# Side-chain changes in a nanobody directed at glutathione S-transferase F8

A tryptophan, set among helices rich in aromatic side chains, marks the site considered here on the C-terminal domain of chloroplastic glutathione S-transferase F8 from Arabidopsis thaliana. All structures and outcomes below are computed predictions, and real binding may differ.

The target sequence is: CKKVKATTNVWLQVEGQQFDPNASKLAFERVFKGMFGMTTDPAAVQELEGKLQKVLDVYEARLAKSEFLAGDSFTLADLHHLPAIHYLLGTDSKVLFDSRPKVSEWIKKISARPAWAKVIDLQKQ

The binder, a nanobody (VHH), starts as: EVQLVESGGGLVQPGGSLRLSCAASGRTSSIQDMAWYRQAPGKGRELVAGILRFDLKFYADSVKGRFTISRDNAKNTLYLQMNSLRPEDTAVYYCVAVVRDDGRPIAPGSGVTLYWGQGTLVTVSS

Predicted structure:
């Protein structure tokens, strides 16, 4: 359906332009730097968390009225969030997700899907 | 017990392109994350690009838009496509792998083992 495809494309753009730049850089600061002996930049973390909170507030409002980001069905627009979320849930930034009930519920739901399990299995190969 | 071997370095003119490869062998199923570092003469090693599990990618600001990191898990090979090369990109480029024994996600402060390759020289000069 053209409407479902268009809505999915909108939320893929939101992920790529709003969520991912902030979430990925936050994961770099909190996770990747530690692995390579680099020092986390606290000012960068504070700025990135601030920006990410605003994105997640939009998600919270959307998910109060929609089961998944692009509508009633799971799509790539949901799945594309999981790599960065996976890393951030292991950090103090976890609170950004846990403090938002609809976002938290959405993460649990999409993390349990076979599509995510397949992504995890492909990374082990 | 992971071995990393870089290749693809060489002499190239400014504006040119090179593709670096890093072949991993040994306990490759234990590799979680990979990265490229470089070391210019007289300088310390600096991060160029990294690729975490699930293809989460990072780039140094100085190379963003010009370099692309990727990997082929079936071939256990990490790549760095370097376009629009500049003299300041001249360095020895190192492949790095992050390994955890049990395959768990890496968290801040976790014990990990880093494996480094021998390096491959890239010279960008007229």
């Amino acid at each position: 359906c053209k409407k479902v495809k268009a809505t999915t494309n909108v939320w893929l753009q939101v992920e790529g332009q709003q969520f991912d730049p902030n979430a990925s850089k936050l994961a770099f600061e909190r996770v990747f730097k530690g692995m390579f002996g680099m020092t986390t930049d606290p000012a960068a973390v504070q700025e990135l968390e601030g920006k990410l909170q605003k994105v997640l507030d939009v998600y919270e409002a959307r998910l109060a009225k929609s089961e998944f980001l692009a509508g009633d069905s799971f799509t790539l627009a949901d799945l594309h969030h999981l790599p960065a979320i996976h890393y951030l849930l292991g950090t103090d930034s976890k609170v950004l997700f846990d403090s938002r009930p609809k976002v938290s519920e959405w993460i649990k739901k999409i993390s349990a899907r076979p599509a995510w399990a397949k992504v995890i299995d492909l990374q082990k190969q | 017990e992971v071995q990393l071997v870089e290749s693809g370095g060489g002499l190239v003119q400014p504006g040119g392109s090179l593709r670096l490869s890093c072949a991993a062998s040994g306990r490759t199923s234990s590799i979680q994350d990979m990265a490229w570092y470089r070391q210019a003469p007289g300088k310390g090693r600096e991060l160029v690009a990294g690729i975490l599990r699930f293809d989460l990618k990072f780039y140094a600001d100085s190379v963003k838009g010009r370099f692309t990191i990727s990997r082929d898990n079936a071939k256990n090979t990490l790549y760095l496509q370097m376009n629009s090369l500049r003299p300041e990109d001249t360095a020895v480029y190192y492949c790095v792998a992050v390994v955890r024994d049990d395959g768990r996600p890496i968290a801040p402060g976790s014990g990990v083992t880093l494996y480094w390759g021998q390096g491959t020289l890239v010279t960008v000069s007229s």

Numbering is sequential along each chain. Initially, the binder's CDR2 lies against target Trp116, Tyr87 and Phe32, while CDR1, CDR3 and framework residues gather around target Met35 and Phe36. Each mutant is compared with the parent sequence, the best design up to that point.

## L52I

Binder Leu52, in CDR2, rests against target Phe32 and Tyr87. With isoleucine, predicted affinity probably falls, and leucine stays. The mutant cannot be placed reliably, though branching near the backbone may fit poorly between these rings.

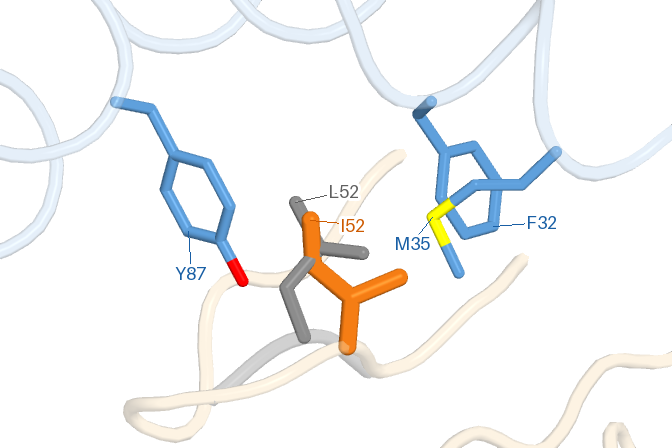
L52I with target Phe32, Met35 and Tyr87; in close-ups the old side chain is gray, the new one orange and target residues blue. In every panel, a dashed line is a polar contact in that particular model; the text goes by what most predictions agree on, which may be fewer bonds.

## F54L

Phe54, in CDR2, contacts target Pro83, His86, Trp116, Val119, Ile120 and Gln123, with a backbone hydrogen bond to Gln123. Predicted affinity rises sharply with leucine, and this mutant becomes the parent sequence. Leu54 gives up Val119 and Ile120 but gains Tyr87, to which the backbone bond moves. A smaller, flexible hydrophobic group may settle into this hollow more easily than a rigid ring.

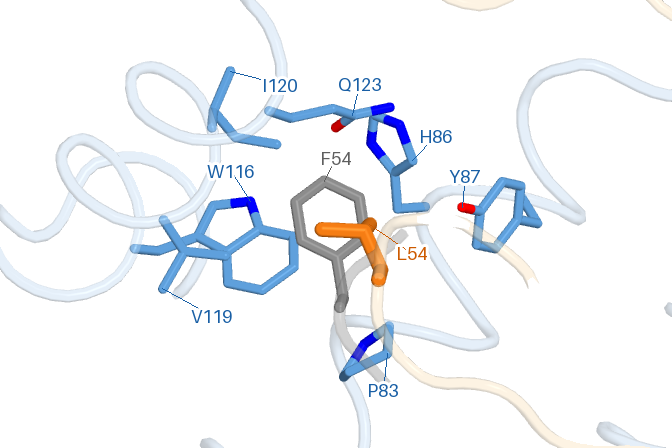
F54L with target Pro83, His86, Tyr87, Trp116, Val119, Ile120 and Gln123.

## S29F

Ser29, in CDR1, has no stable contact with the target. Phenylalanine leaves predicted affinity about level and is not adopted. The ring finds no lasting partner either, which may explain the indifference.

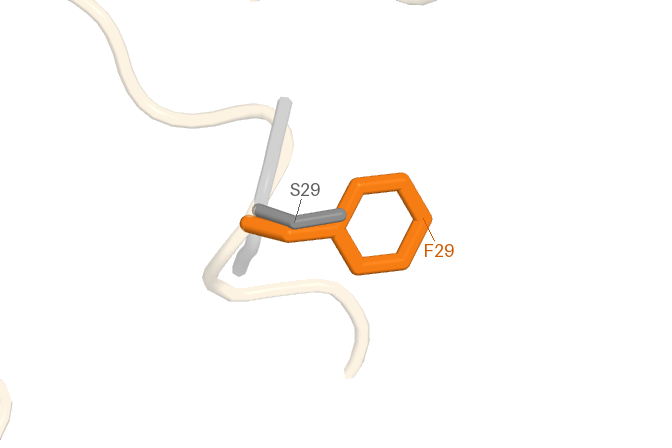
S29F, with no target residue near enough to draw.

## R53V

Arg53, in CDR2, forms a backbone hydrogen bond to target Tyr87. On changing it to valine, predicted affinity falls steeply, so arginine remains. No dependable complex emerges. A backbone bond needs no particular side chain, but valine may distort the loop or remove useful polar reach.

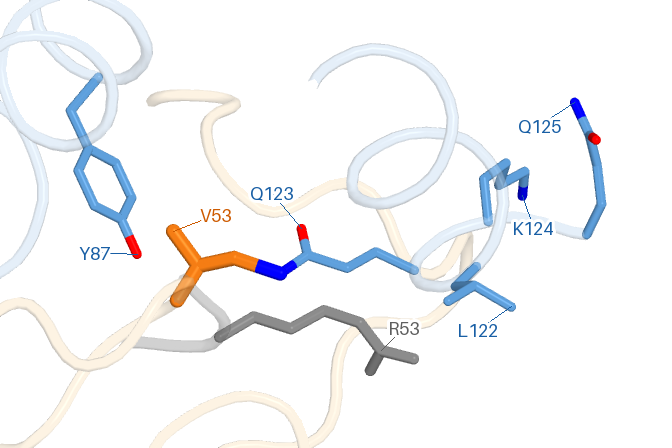
R53V with target Tyr87, Leu122, Gln123, Lys124 and Gln125.

## I51W

Ile51, in CDR2, only grazes target Phe32. Tryptophan brings a large fall in predicted affinity and is discarded. The mutant's placement is uncertain; so bulky a ring could disturb the nanobody's own packing beneath the loop.

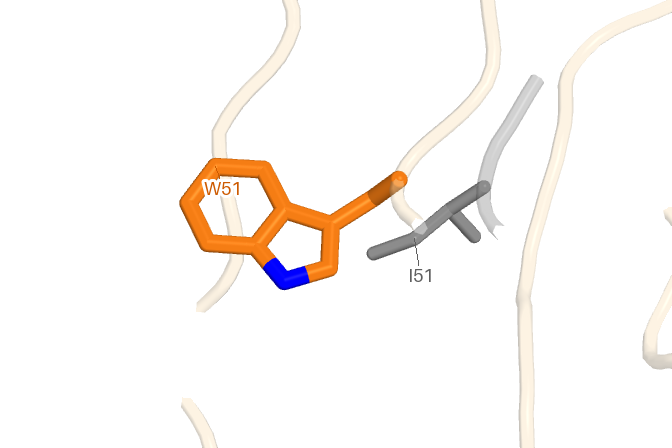
I51W, with no target residue within drawing distance.

## S29Y/L114I

Binder Ser29 has no regular partner, whereas Leu114, in CDR3, lies against target Phe36. Predicted affinity falls far below that of the parent sequence, which stands. No trustworthy arrangement is found. Altered packing at Phe36 is plausible, but the two changes cannot be separated.

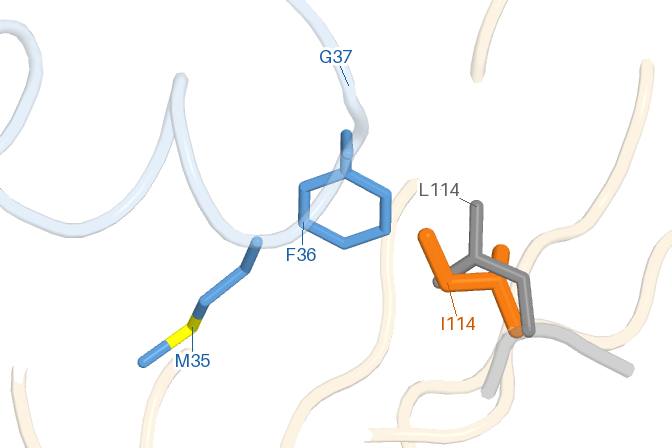
L114I with target Met35, Phe36 and Gly37.

## R100W/I106F

Both changes lie in CDR3, where Arg100 makes no persistent contact and Ile106 brushes target Met35. The pair lowers predicted affinity greatly and is dropped. Without a reliable complex, contacts cannot show whether either new ring crowds the target or reshapes the loop.

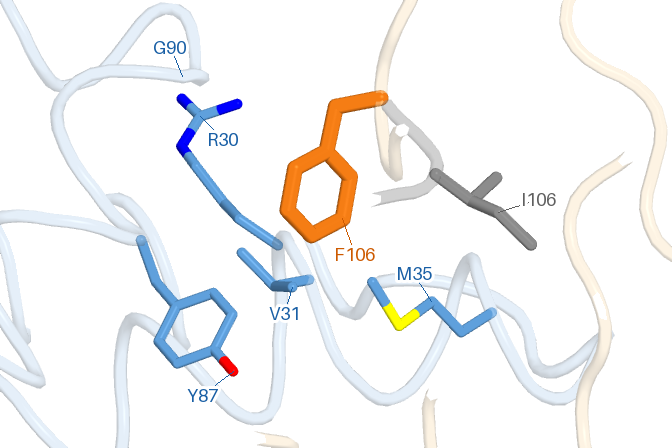
I106F, overlaid on the earlier design's pose, with target Arg30, Val31, Met35, Tyr87 and Gly90.

## A35D

Binder Ala35, in CDR1, sits against target Phe36. Predicted affinity falls heavily with aspartate, and alanine is kept. The mutant has no convincing placement, perhaps because burying a charge against phenylalanine strips away water without supplying a polar partner.

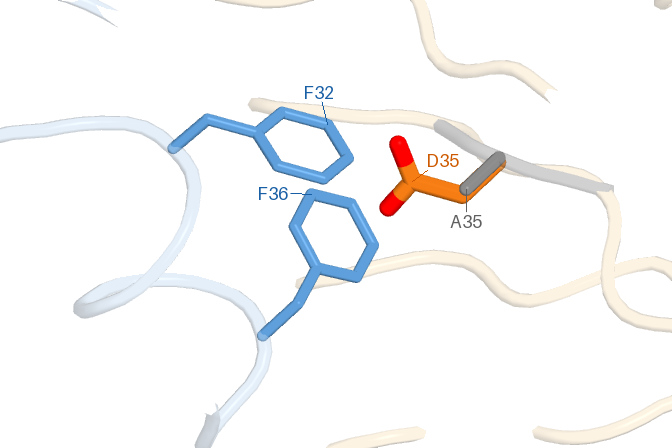
A35D, overlaid on the earlier design's pose, with target Phe32 and Phe36.

## V98A

Val98, in CDR3, touches target Met35 and Phe36. With alanine, predicted affinity rises, and the change joins F54L in the parent sequence. Ala98 keeps both partners, while binder Gln32 and Val112 now reach Met35. Trimming the side chain may let the surrounding loops close in.

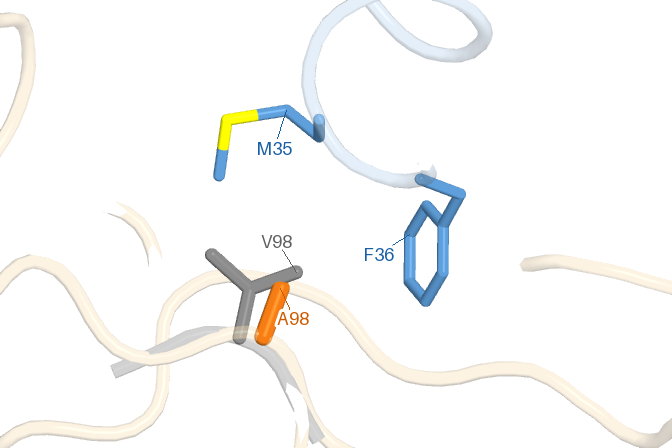
V98A with target Met35 and Phe36.

## S29F/Q32H

In CDR1, Ser29 now skims target Gln125, and Gln32 meets target Met35. Predicted affinity rises, and both changes are carried forward. Phe29 has no stable contact, and His32 lies just within reach of target Gln123 and Gln125. Elsewhere, binder Leu52 gains Met35 and Leu56 gains Tyr87, while Asp33 loses Phe36 and Val112 loses Met35. The earlier neutrality of S29F hints at an indirect effect of histidine, but Q32H is not tested alone.

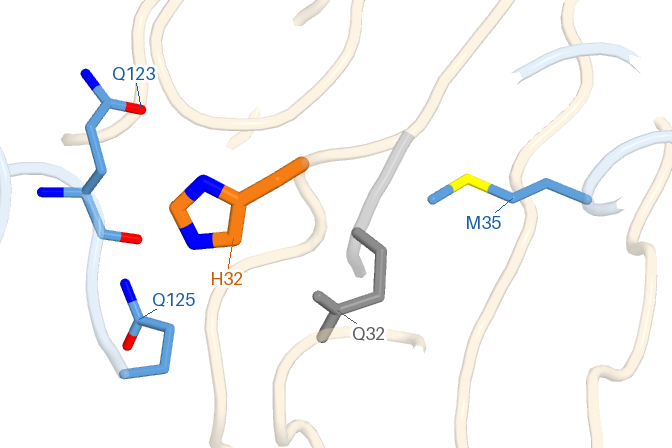
Q32H with target Met35, Gln123 and Gln125.

## G50S

Gly50, in CDR2, makes only glancing contact with target Phe32. Serine causes a steep fall in predicted affinity, so glycine stays. Ser50 presses against Phe32, and binder Phe58 loses that ring. Even a small side chain here seems to displace a more valuable aromatic contact.

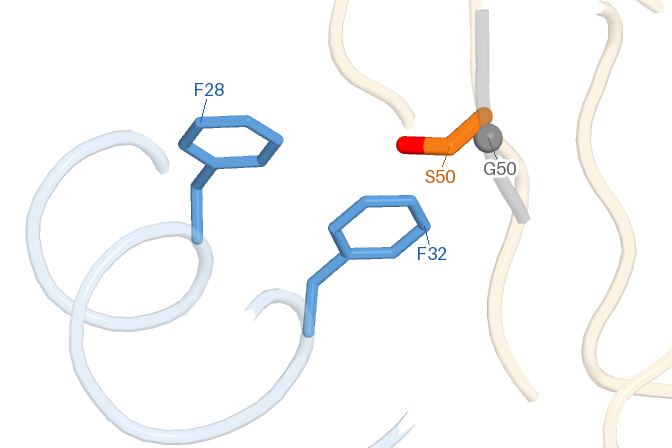
G50S with target Phe28 and Phe32.

## F29V

Binder Phe29 lacks a consistent target partner. Predicted affinity is essentially unchanged with valine, and the parent sequence is retained. Val29 is similarly unengaged, as befits a position outside the interface.

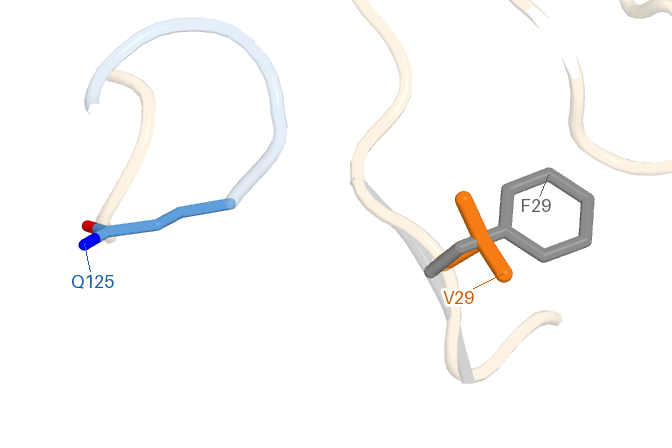
F29V with target Gln125.

## L52V

Binder Leu52 now lies among target Phe32, Met35 and Tyr87. When it is shortened to valine, predicted affinity falls, and the change is rejected. Val52 keeps the same partners, but binder Ala35 loses Phe32 as Ala98 gains Met35. Valine and isoleucine both branch at the beta carbon, suggesting that leucine's shape matters beyond its hydrophobicity.

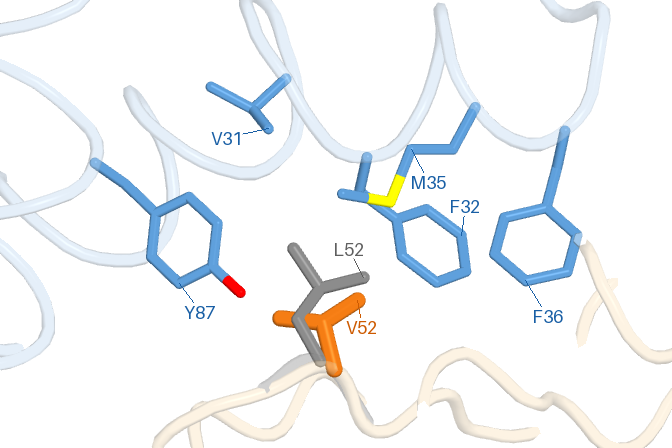
L52V with target Val31, Phe32, Met35, Phe36 and Tyr87.

## A35I/L54Y

Binder Ala35 contacts target Phe32 and Phe36, while Leu54 meets Pro83, His86, Tyr87, Trp116, Ile120 and Gln123. Together the changes produce a large fall in predicted affinity, and neither is kept. Ile35 retains both rings, and Tyr54 exchanges Tyr87 for Val119. Binder Asp33 loses Met35, although Asp61 gains a salt bridge to target Lys25. Excess bulk at either changed position could be responsible.

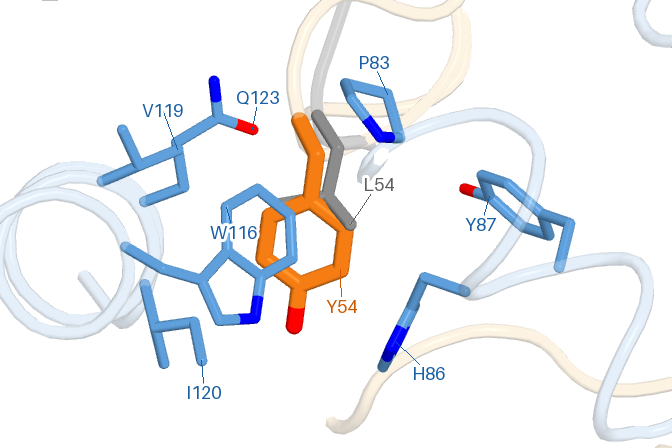
L54Y with target Pro83, His86, Tyr87, Trp116, Val119, Ile120 and Gln123.

## I51L/L54Q

Binder Ile51 lies at the fringe of target Phe32, and Leu54 fills the hollow beside Trp116, with a backbone bond to Gln123. Predicted affinity falls sharply, leaving the parent sequence in place. Leu51 remains marginal, whereas Gln54 keeps only Pro83 and loses the bond. A polar amide probably suits this largely hydrophobic hollow poorly, though I51L may contribute.

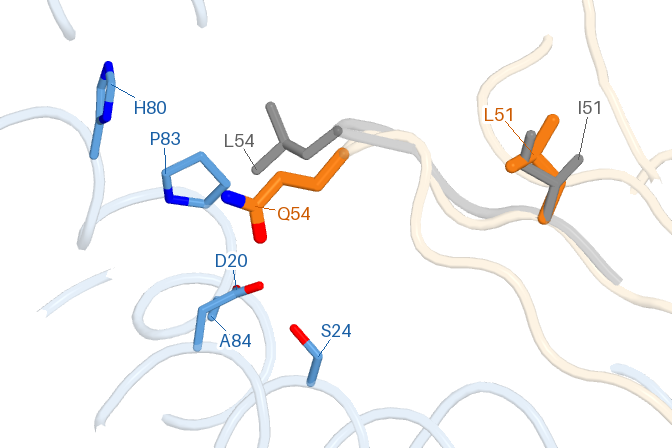
I51L/L54Q, with the old binder overlaid on the new pose, beside target Asp20, Ser24, His80, Pro83 and Ala84.

## A35G

The methyl group of binder Ala35 faces target Phe32 and Phe36. Predicted affinity holds roughly steady without it, and alanine remains. Gly35 scarcely reaches Phe36, but binder Asp33 picks up that ring, possibly compensating. The position appears to tolerate a loss of volume.

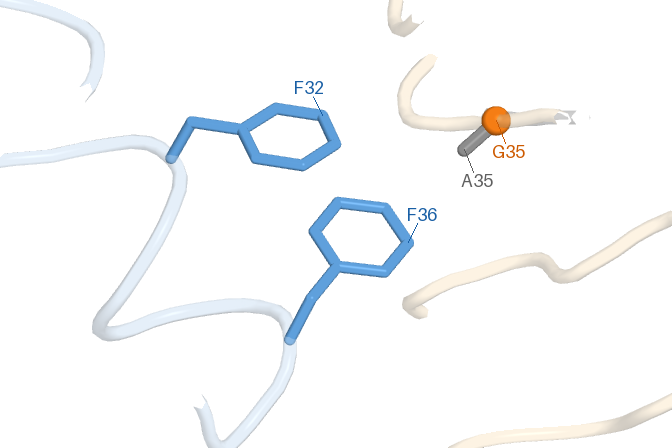
A35G with target Phe32 and Phe36.

## F58I/G103A

Phe58, in CDR2, lies against target Ala27, Phe28 and Phe32, while Gly103, in CDR3, grazes Gln125. Predicted affinity falls a long way, and the pair is set aside. The binder shifts: Ile58 loses Ala27, Ala103 has no lasting contact, and Leu52 and Ile106 both leave target Met35. Either the missing ring or a stiffer CDR3 could underlie the movement.

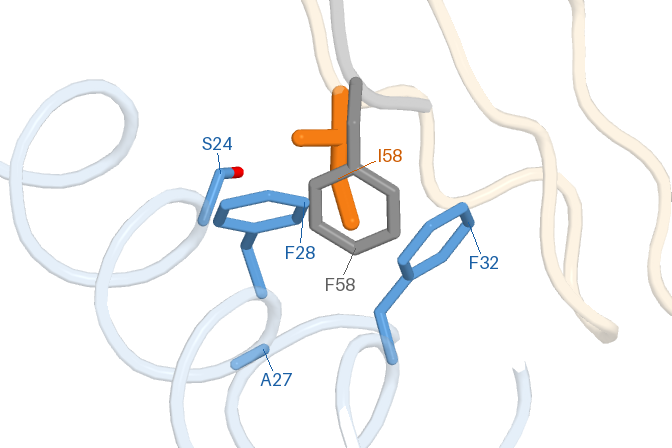
F58I with target Ser24, Ala27, Phe28 and Phe32.

## S29F/Q32H/F54L/V98A in combination

The best design overall carries these four changes. Its predicted affinity is far above that of the starting nanobody, and its interface is modelled with confidence.

Its sequence is: EVQLVESGGGLVQPGGSLRLSCAASGRTFSIHDMAWYRQAPGKGRELVAGILRLDLKFYADSVKGRFTISRDNAKNTLYLQMNSLRPEDTAVYYCVAAVRDDGRPIAPGSGVTLYWGQGTLVTVSS

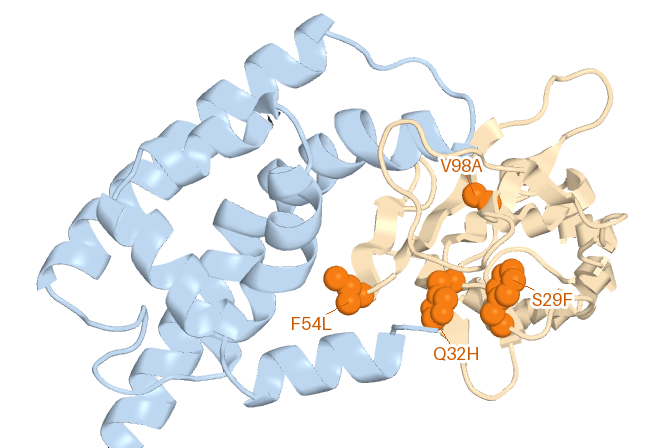
The whole final complex, with the target pale blue, the binder pale orange and side chains that differ from the start as orange spheres.

The predictions favor a hydrophobic interface carried largely by CDR2. Leucine is preferred at binder position 54, in the hollow by target Trp116, and at position 52, among target Phe32, Met35 and Tyr87. Between them, Arg53 makes a backbone hydrogen bond to Tyr87 and also bonds to the backbone of Gln123. Glycine at position 50 appears to leave room for binder Phe58 to meet target Phe32.

Around target Phe36, the predictions favor small, uncharged residues: alanine at binder position 98 and alanine or glycine at 35, alongside the retained Val96 and Leu114. Position 29 tolerates serine, phenylalanine or valine. The changes to avoid are beta-branching at 52, valine at 53, tryptophan at 51, serine at 50 and negative charge at 35. Bulk at 35, polar groups at 54, loss of the ring at 58 and added aromatics in CDR3 also look unfavorable, although that evidence comes only from paired changes.